Side-chain replacements in a minibinder against a MaoC-like protein

The target is a MaoC-like domain-containing protein from Actinomycetes.

Target sequence: MTTTSPISVGTQLPAVARQPDATQLFIYSAAAWNAHRIHIHREQARAEGHRDLVVQGSLQGAWLADLAASWAGEHGRVRRVHFRNTGTAYVDEELTVSGEVTAVRMLPDGCTEAELALQVAGPDGVTAKGGATVVLPAGEQQ

Starting binder sequence: EEEELTITIDNGEVEIEAPDVDDLSEIALVALVSAASGNPKLAKKARKAAKRLIRRARRRRRRR

Co-folded model of the target and the binder:
């Protein structure tokens, strides 16, 4: 079976919607051993100038990594992922995790290397921005 | 913040760079590598890289 979706600059990764609630933020803080109160204590978050609980930066990083890995598929791999937070993401708001191929090259072994631009965006704009380097096998599976 | 957290997975090696990561833990960094790699054999390397990063961050805080 040949692929019907060739990879080129401008290819969009399938976007993923995320909408974490307060329970999910609490569980993530516990799992990540991150006790910062702006993620789990609404009144403290508001005292620090936030409209509600703040989604952890590293949770958004994990979403970016997951999008890249899922796109690479079982036979591909992520070689590099990087991100920074550029805004604040809030509890109970819909966040879109999305990506786009920005560069493609064929490696000497016939695999394809793709550079991805990745982001998380909420109602106020981009809250995390980054990228990944992905290696896909010859014959391009998605 | 303008500074990025970067995870590199190359030839079975894991490197993690972040200039100031007060709220990142060893567990969170291992989870990020796991999400990116899908490879449980990298967990020990991810823990080692995360511990080194956290030690560097703690030294910078003591100097401040």
């Amino acid at each position: 079976m040949t692929t019907t979706s060739p990879i080129s600059v401008g290819t969009q990764l399938p976007a993923v919607a995320r909408q974490p609630d307060a329970t999910q933020l609490f569980i993530y803080s516990a799992a990540a051993w991150n006790a910062h109160r702006i993620h789990i204590h609404r009144e403290q978050a508001r005292a620090e100038g936030h409209r509600d609980l703040v989604v952890q930066g590293s949770l958004q990083g994990a979403w970016l990594a997951d999008l890249a890995a899922s796109w690479a598929g079982e036979h591909g791999r992520v070689r590099r992922v990087h991100f920074r937070n550029t805004g604040t993401a809030y509890v109970d708001e819909e966040l879109t995790v999305s990506g786009e191929v920005t560069a493609v090259r064929m490696l000497p072994d016939g695999c394809t290397e793709a550079e991805l631009a990745l982001q998380v965006a909420g109602p106020d704009g981009v809250t995390a921005k980054g990228g990944a380097t992905v290696v896909l096998p010859a014959g391009e599976q998605q | 913040e303008e500074e990025e957290l970067t995870i590199t997975i190359d030839n079975g090696e894991v490197e993690i760079e972040a200039p100031d990561v007060d709220d990142l833990s060893e567990i969170a960094l291992v989870a990020l590598v796991s999400a990116a790699s899908g490879n449980p054999k990298l967990a020990k390397k991810a823990r080692k890289a995360a511990k080194r990063l956290i030690r560097r961050a703690r030294r910078r805080r003591r100097r401040r």

All structures and outcomes described here are computed predictions, not experimental results.

The first trial, Leu5Met + Ser25Thr, takes the starting binder as its template. Leu5, in the binder's first strand, pairs its backbone with target Phe83 and rests against that residue, while loop residue Ser25 grazes target Ala32. The pair is predicted to make binding weaker. The variant cannot be placed reliably, possibly because flexible methionine fits poorly beside the aromatic ring.

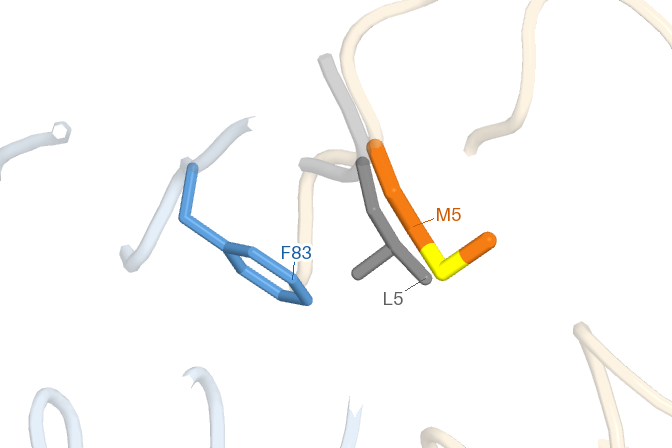
Leu5Met beside target Phe83, with the old side chain gray, the new one orange and target residues blue. Dashes in these pictures mark polar contacts in a single prediction; the description keeps to bonds found in a majority of the models.

In Asp10Glu + Asp23Glu + Leu32Ile, the two aspartates only brush target Arg79 and Asn34, respectively, and Leu32, in the first helix, contacts target Ala62. The combination likely favors complex formation and becomes the template. Glu10 lies against Arg79, Glu23 hydrogen-bonds to target Asn34 and His39, and Ile32 adds target Ser58, Gly61 and Phe83 to its contacts. Longer acidic side chains and a better-seated helix may both contribute.

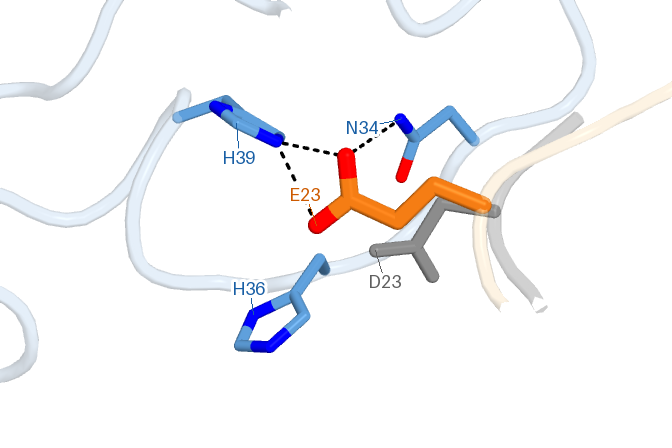
Asp23Glu with target Asn34, His36 and His39.

Ser25Thr + Ala28Ser alters a serine now hydrogen-bonded to the backbone of target Ala32 and a helical alanine skimming target Tyr28, Ala32 and Ser58. Adding these replacements should make binding tighter, and both are kept. Threonine preserves the hydrogen bond and serine the light contacts, leaving the gain unexplained.

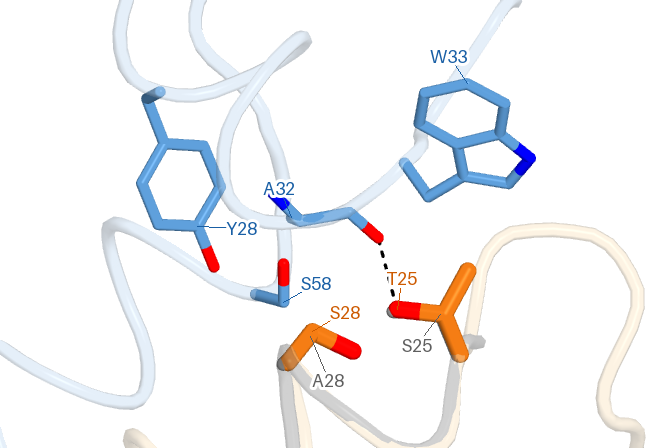
Ser25Thr + Ala28Ser near target Tyr28, Ala32, Trp33 and Ser58.

Ile7Tyr + Ile32His replaces the strand residue that pairs with and leans on target Val81, along with the helical contact to target Ser58, Gly61, Ala62 and Phe83. The modelled effect is strongly affinity-reducing. No dependable arrangement emerges; polar rings probably suit these close, largely nonpolar sites poorly.

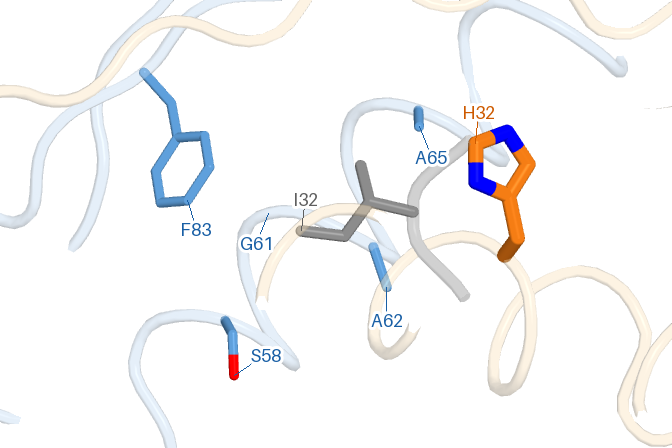
Ile32His among target Ser58, Gly61, Ala62 and Phe83.

In Ile9Val + Ser28Ala, Ile9 pairs its backbone with target Arg79, and Ser28 lightly meets target Tyr28, Ala32 and Ser58. The pair makes predicted binding much weaker. These contacts all persist and offer no explanation, although removing a methyl or a hydroxyl group could subtly loosen the binder's fit.

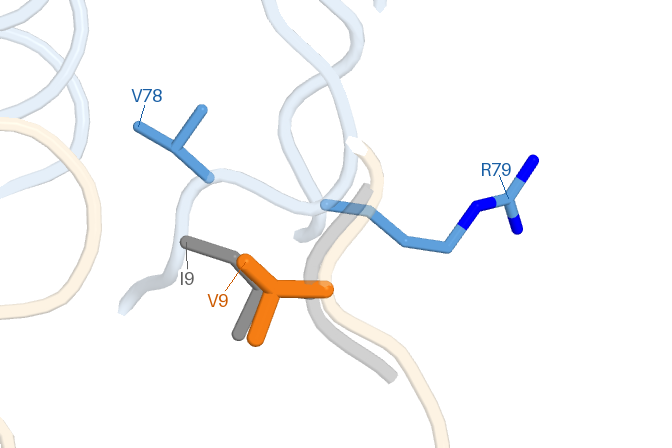
Ile9Val beside target Val78 and Arg79.

Leu5Arg + Ile7Met changes the strand residues that pair with and cover target Phe83 and Val81. This likely disfavors complex formation by a wide margin. The binder's position becomes uncertain, plausibly because a charge and a flexible chain replace branched hydrocarbons where the strands meet.

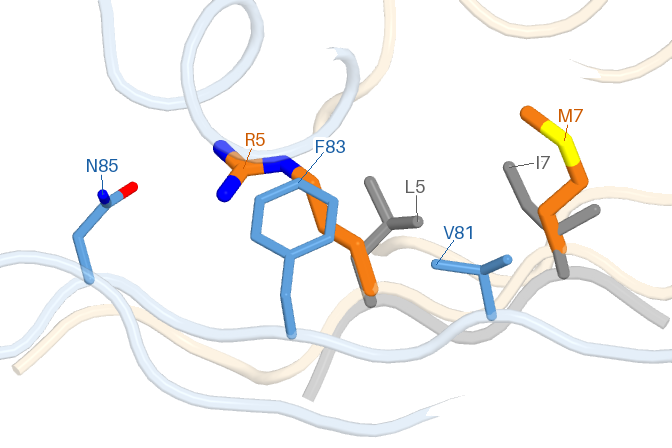
Leu5Arg + Ile7Met along target Val81, Phe83 and Asn85.

Glu4Lys + Glu23His removes two acidic groups: Glu4 hydrogen-bonds to target His82 and touches Phe83 and Arg84, while Glu23 hydrogen-bonds to target Asn34 and His39 and touches His36. These replacements should weaken binding. Lys4 still meets His82 and Arg84, and His23 meets His36, but the hydrogen bonds disappear. A positive charge near Arg84 may add to the cost.

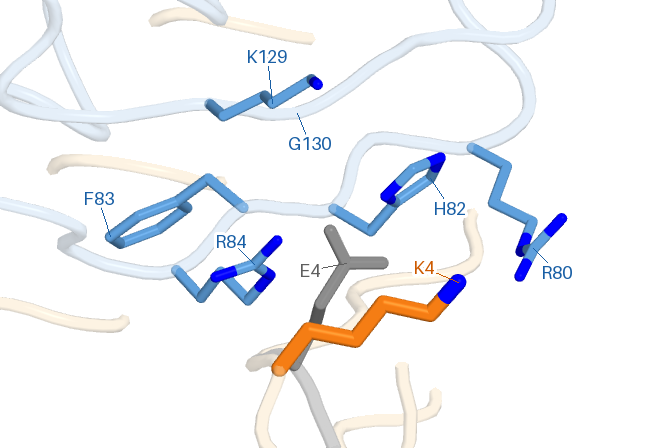
Glu4Lys near target His82, Phe83 and Arg84.

Leu5Val + Ile27Gln concerns the strand partner of target Phe83 and a helical residue resting on target Ala32. The computed effect is strongly affinity-enhancing, and this variant becomes the template. Val5 maintains both pairing and side-chain contact, while Gln27 also reaches target Trp33. Valine's preference for strands and the broader contact from position 27 could each help. Binder Glu23 loses its hydrogen bonds, suggesting that they are dispensable.

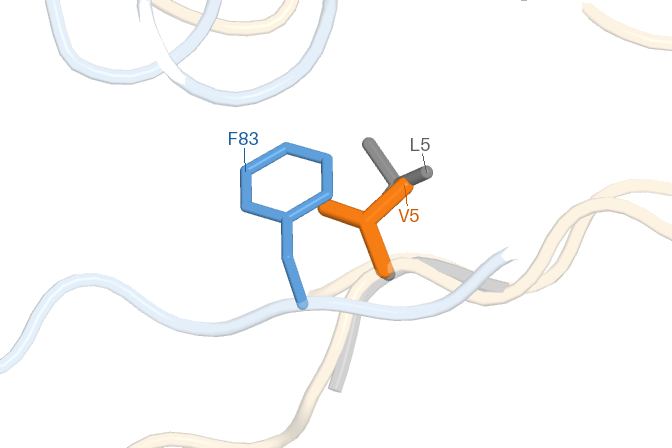
Leu5Val against target Phe83.

In Glu3Ile + Ala31Arg + Ser37Thr, Glu3 in the strand grazes target Arg84, helical Ala31 grazes target Tyr28, and Ser37 has no persistent partner. The set is predicted to make binding stronger and is carried forward. Ile3 contacts target Gly57 and Phe83 and pairs its backbone with Asn85, whereas Arg31 and Thr37 gain nothing. A longer strand pairing with added nonpolar contact is the likeliest explanation, though Ile3 is not tested alone.

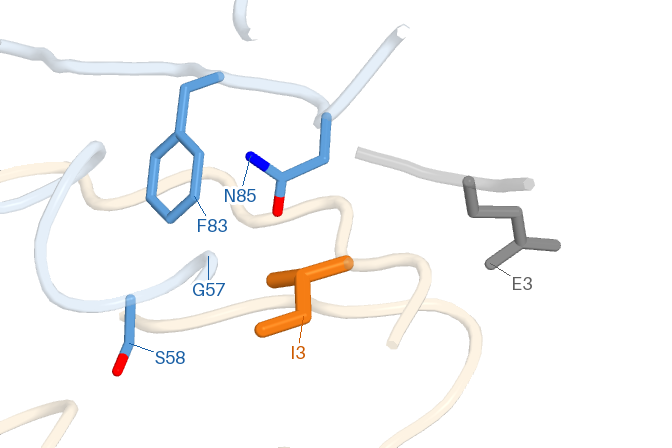
Glu3Ile near target Gly57, Phe83 and Asn85, with the old binder laid onto the new pose.

Glu2Met + Glu10Leu replaces a loop residue brushing target Arg84 and Asn85 and a strand residue that now forms a salt bridge with target Arg79. The pair likely leaves complex formation about the same, and the template stands. Met2 skims Asn85, and Leu10 still lies along Arg79, so nonpolar contact may compensate for the lost charge pair.

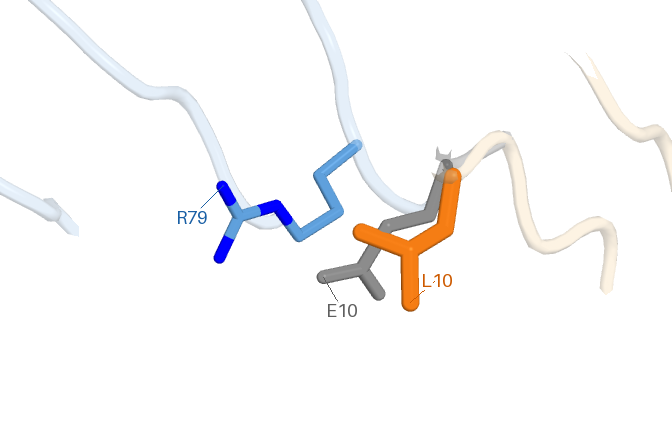
Glu10Leu beside target Arg79.

Ile7Asp + Thr8Glu changes the partner of target Val81 and a neighbor lightly touching target Arg79 and Arg80. Adding the pair should make binding far weaker. No reliable complex is obtained. Despite the nearby arginines, aspartate probably serves poorly, since it is a weak strand former and would face a nonpolar valine.

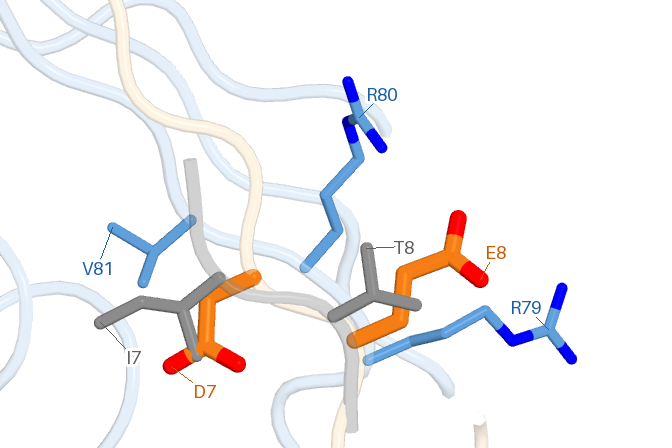
Ile7Asp + Thr8Glu near target Arg79, Arg80 and Val81, with the variant laid onto the earlier pose.

In Glu1Ile + Ile7Leu + Glu10Asp, the original residues respectively graze target His36, pair with target Val81 and form the salt bridge to target Arg79. The predicted effect is strongly affinity-reducing, with no well-defined placement. Every replacement of Ile7 has accompanied this result, hinting that its shape matters as well as its hydrophobicity, although none is isolated.

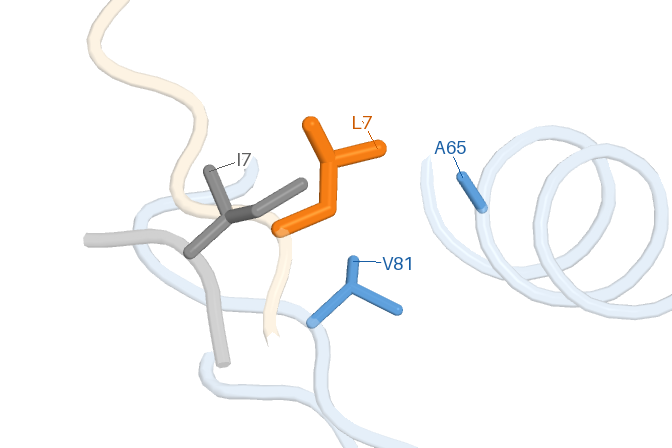
Ile7Leu near target Ala65 and Val81.

Glu2Asn + Gln27Leu + Ala36Gln alters a faint contact with target Arg84 and Asn85, the contact with target Ala32 and Trp33, and a helical alanine against target Val78. The set makes modelled binding much weaker. Asn2 has no lasting partner, Leu27 loses Trp33, and Gln36 meets target Arg77 instead of Val78. Binder Arg31 gains a salt bridge to target Asp66, while binder Ala35 shifts from target Ala62 to Ala65, suggesting that the bulkier glutamine displaces the helix.

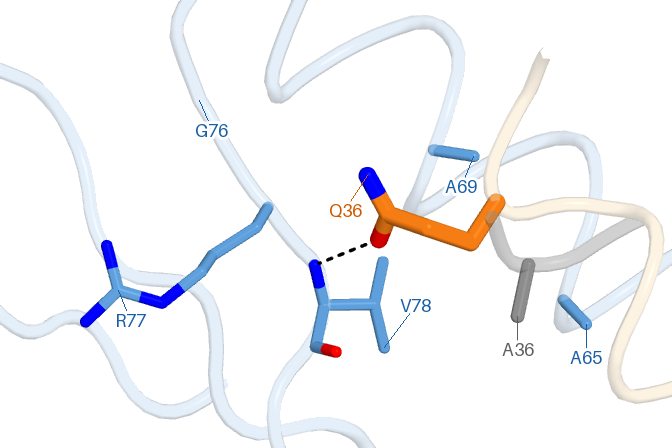
Ala36Gln near target Ala65, Arg77 and Val78.

Glu23Asn + Ser28Tyr replaces residues that only skim the target, the first at His36 and the second at Tyr28, Ala32 and Ser58. This likely disfavors complex formation considerably. Asn23 disengages, while the new tyrosine presses against all three of the serine's neighbors and hydrogen-bonds to target Asn34. Binder Ile32, however, loses target Gly61, so the ring may prop the helix away.

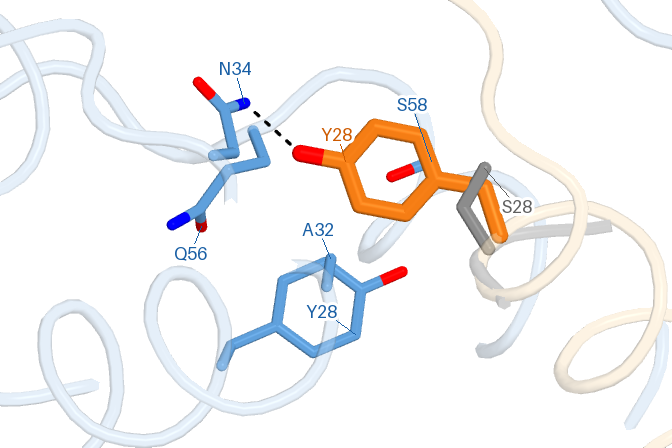
Ser28Tyr among target Tyr28, Ala32, Asn34 and Ser58.

Glu4Tyr + Thr25Tyr + Gln27Phe changes the hydrogen-bonding partners of target His82 and Ala32 and the residue against target Ala32 and Trp33. Adding these rings should make binding much weaker. They find contacts, Tyr4 with target Arg84, Tyr25 with Ser58, and Phe27 with Tyr28, Ala31 and Ala32, but both original hydrogen bonds vanish. Binder Ile3 also loses its packing and backbone pairing, which probably outweighs the additions.

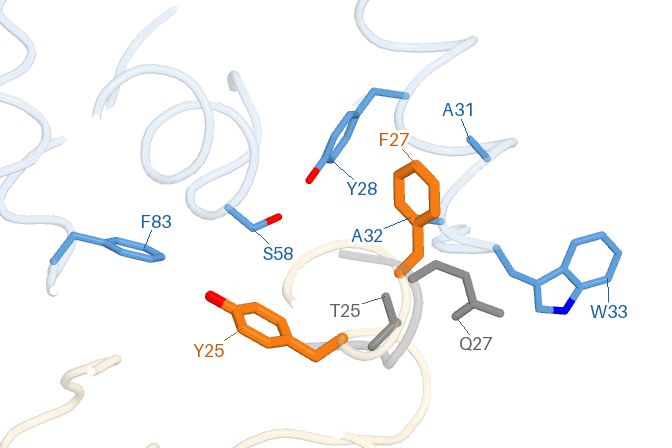
Thr25Tyr + Gln27Phe near target Tyr28, Ala31, Ala32 and Ser58.

In Glu1Gln + Ile32Gly, Glu1 brushes target His36 and Ile32 covers target Gly61, Ala62 and Phe83. The computed effect is strongly affinity-reducing. Gln1 makes no sustained contact, and Gly32 merely approaches target Ala65. Glycine presumably leaves the nonpolar patch empty and may destabilize the helix.

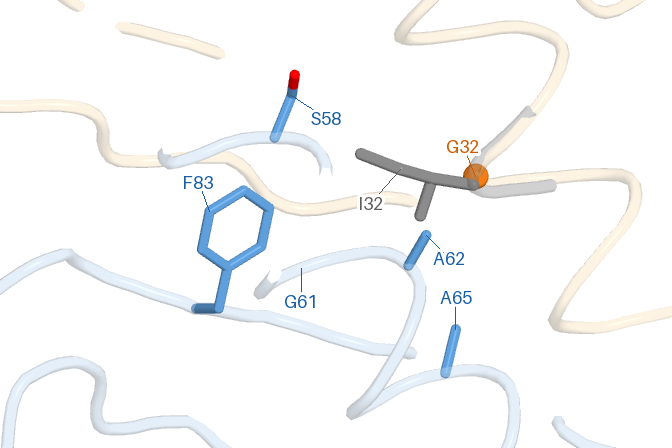
Ile32Gly near target Gly61, Ala62, Ala65 and Phe83.

Ile9Val + Glu10Trp alters both partners of target Arg79, one bonded through its backbone and the other through a salt bridge. The pair is predicted to make binding far weaker, and the binder's placement is uncertain. Since leucine is tolerated at position 10, tryptophan's bulk or the shortened residue 9 seems a likelier cause than lost charge.

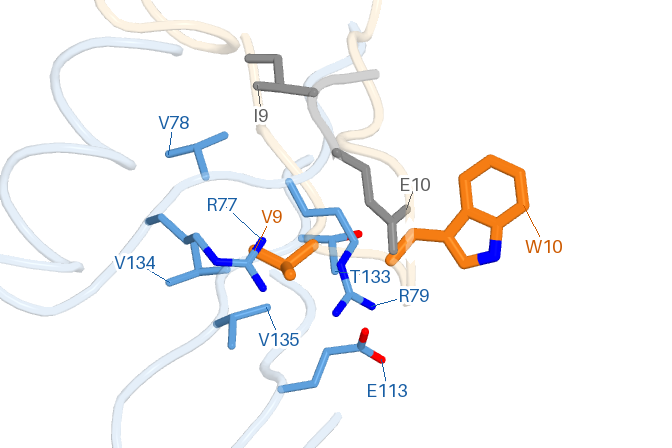
Ile9Val + Glu10Trp near target Val78 and Arg79, with the variant laid onto the earlier pose.

Glu4Trp + Arg31Gln + Ile32Trp replaces the hydrogen-bonding partner of target His82, a light contact with target Tyr28, and the residue covering target Gly61, Ala62 and Phe83. This likely disfavors complex formation strongly. Gln31 and Trp32 hydrogen-bond to the backbones of target Ala31 and Ser58, respectively, but Trp4 loses His82 and binder Ala35 leaves target Ala62. Tryptophan at position 32 may be too large for close helix packing.

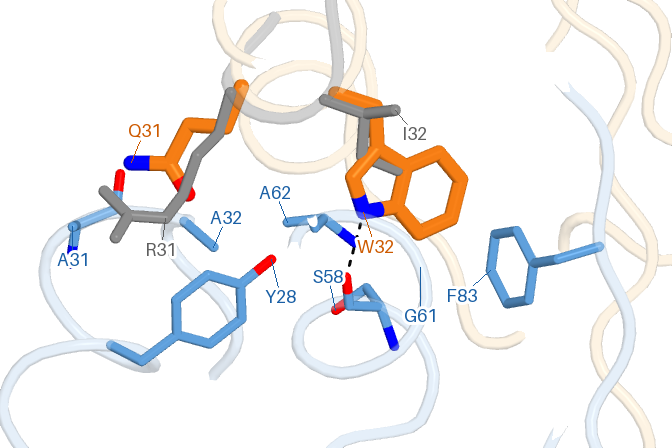
Arg31Gln + Ile32Trp near target Ala31, Ser58, Ala62 and Phe83.

Gln27Asn + Lys51Arg shortens the residue against target Ala32 and Trp33 and changes a second-helix residue without steady target contact. Adding the pair should make binding essentially no different, and the template is retained. Asn27 keeps Ala32 and trades Trp33 for a hydrogen bond to the backbone of target Ala31, apparently an even exchange, while Arg51 remains uninvolved.

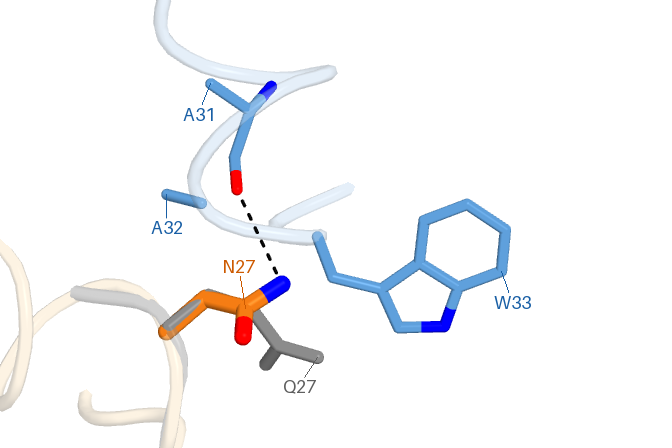
Gln27Asn beside target Ala31, Ala32 and Trp33.

The best design therefore carries Glu3Ile + Leu5Val + Asp10Glu + Asp23Glu + Ser25Thr + Ile27Gln + Ala28Ser + Ala31Arg + Leu32Ile + Ser37Thr. Its interface is modelled with confidence, and it is predicted to bind far better than the starting binder.

Final binder sequence: EEIEVTITIENGEVEIEAPDVDELTEQSLVRIVSAATGNPKLAKKARKAAKRLIRRARRRRRRR

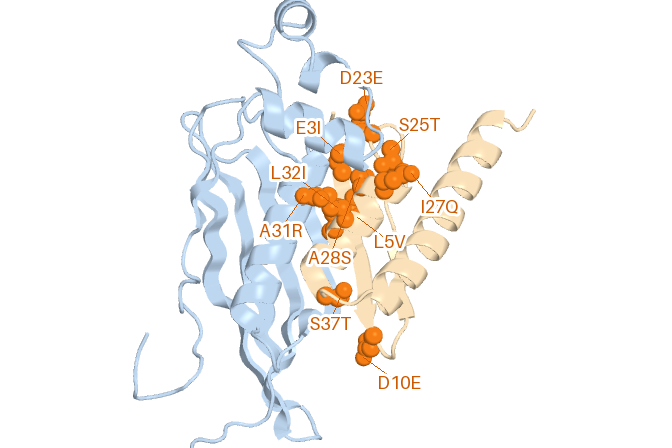
The final complex, with the target pale blue, the binder pale orange and side chains that differ from the start as orange spheres.

For this target, the predictions favor a binder strand paired along target Arg79, Val81, Phe83 and Asn85, with β-branched nonpolar residues at the pairing positions: Ile3, Val5, Ile7 and Ile9. Glutamate at binder position 4 supplies a hydrogen bond to target His82, while position 10 appears to accept glutamate or leucine against Arg79. The binder's helix is best served by isoleucine at 32, over target Gly61, Ala62 and Phe83, and by small residues at 28, 35 and 36. Near target Ala32, the predictions favor threonine at 25 and an amide side chain at 27. They argue against changing Ile7, shortening Ile9, placing charges at the pairing positions, emptying position 32, or crowding the interface with aromatic rings whose new contacts come at the expense of existing ones.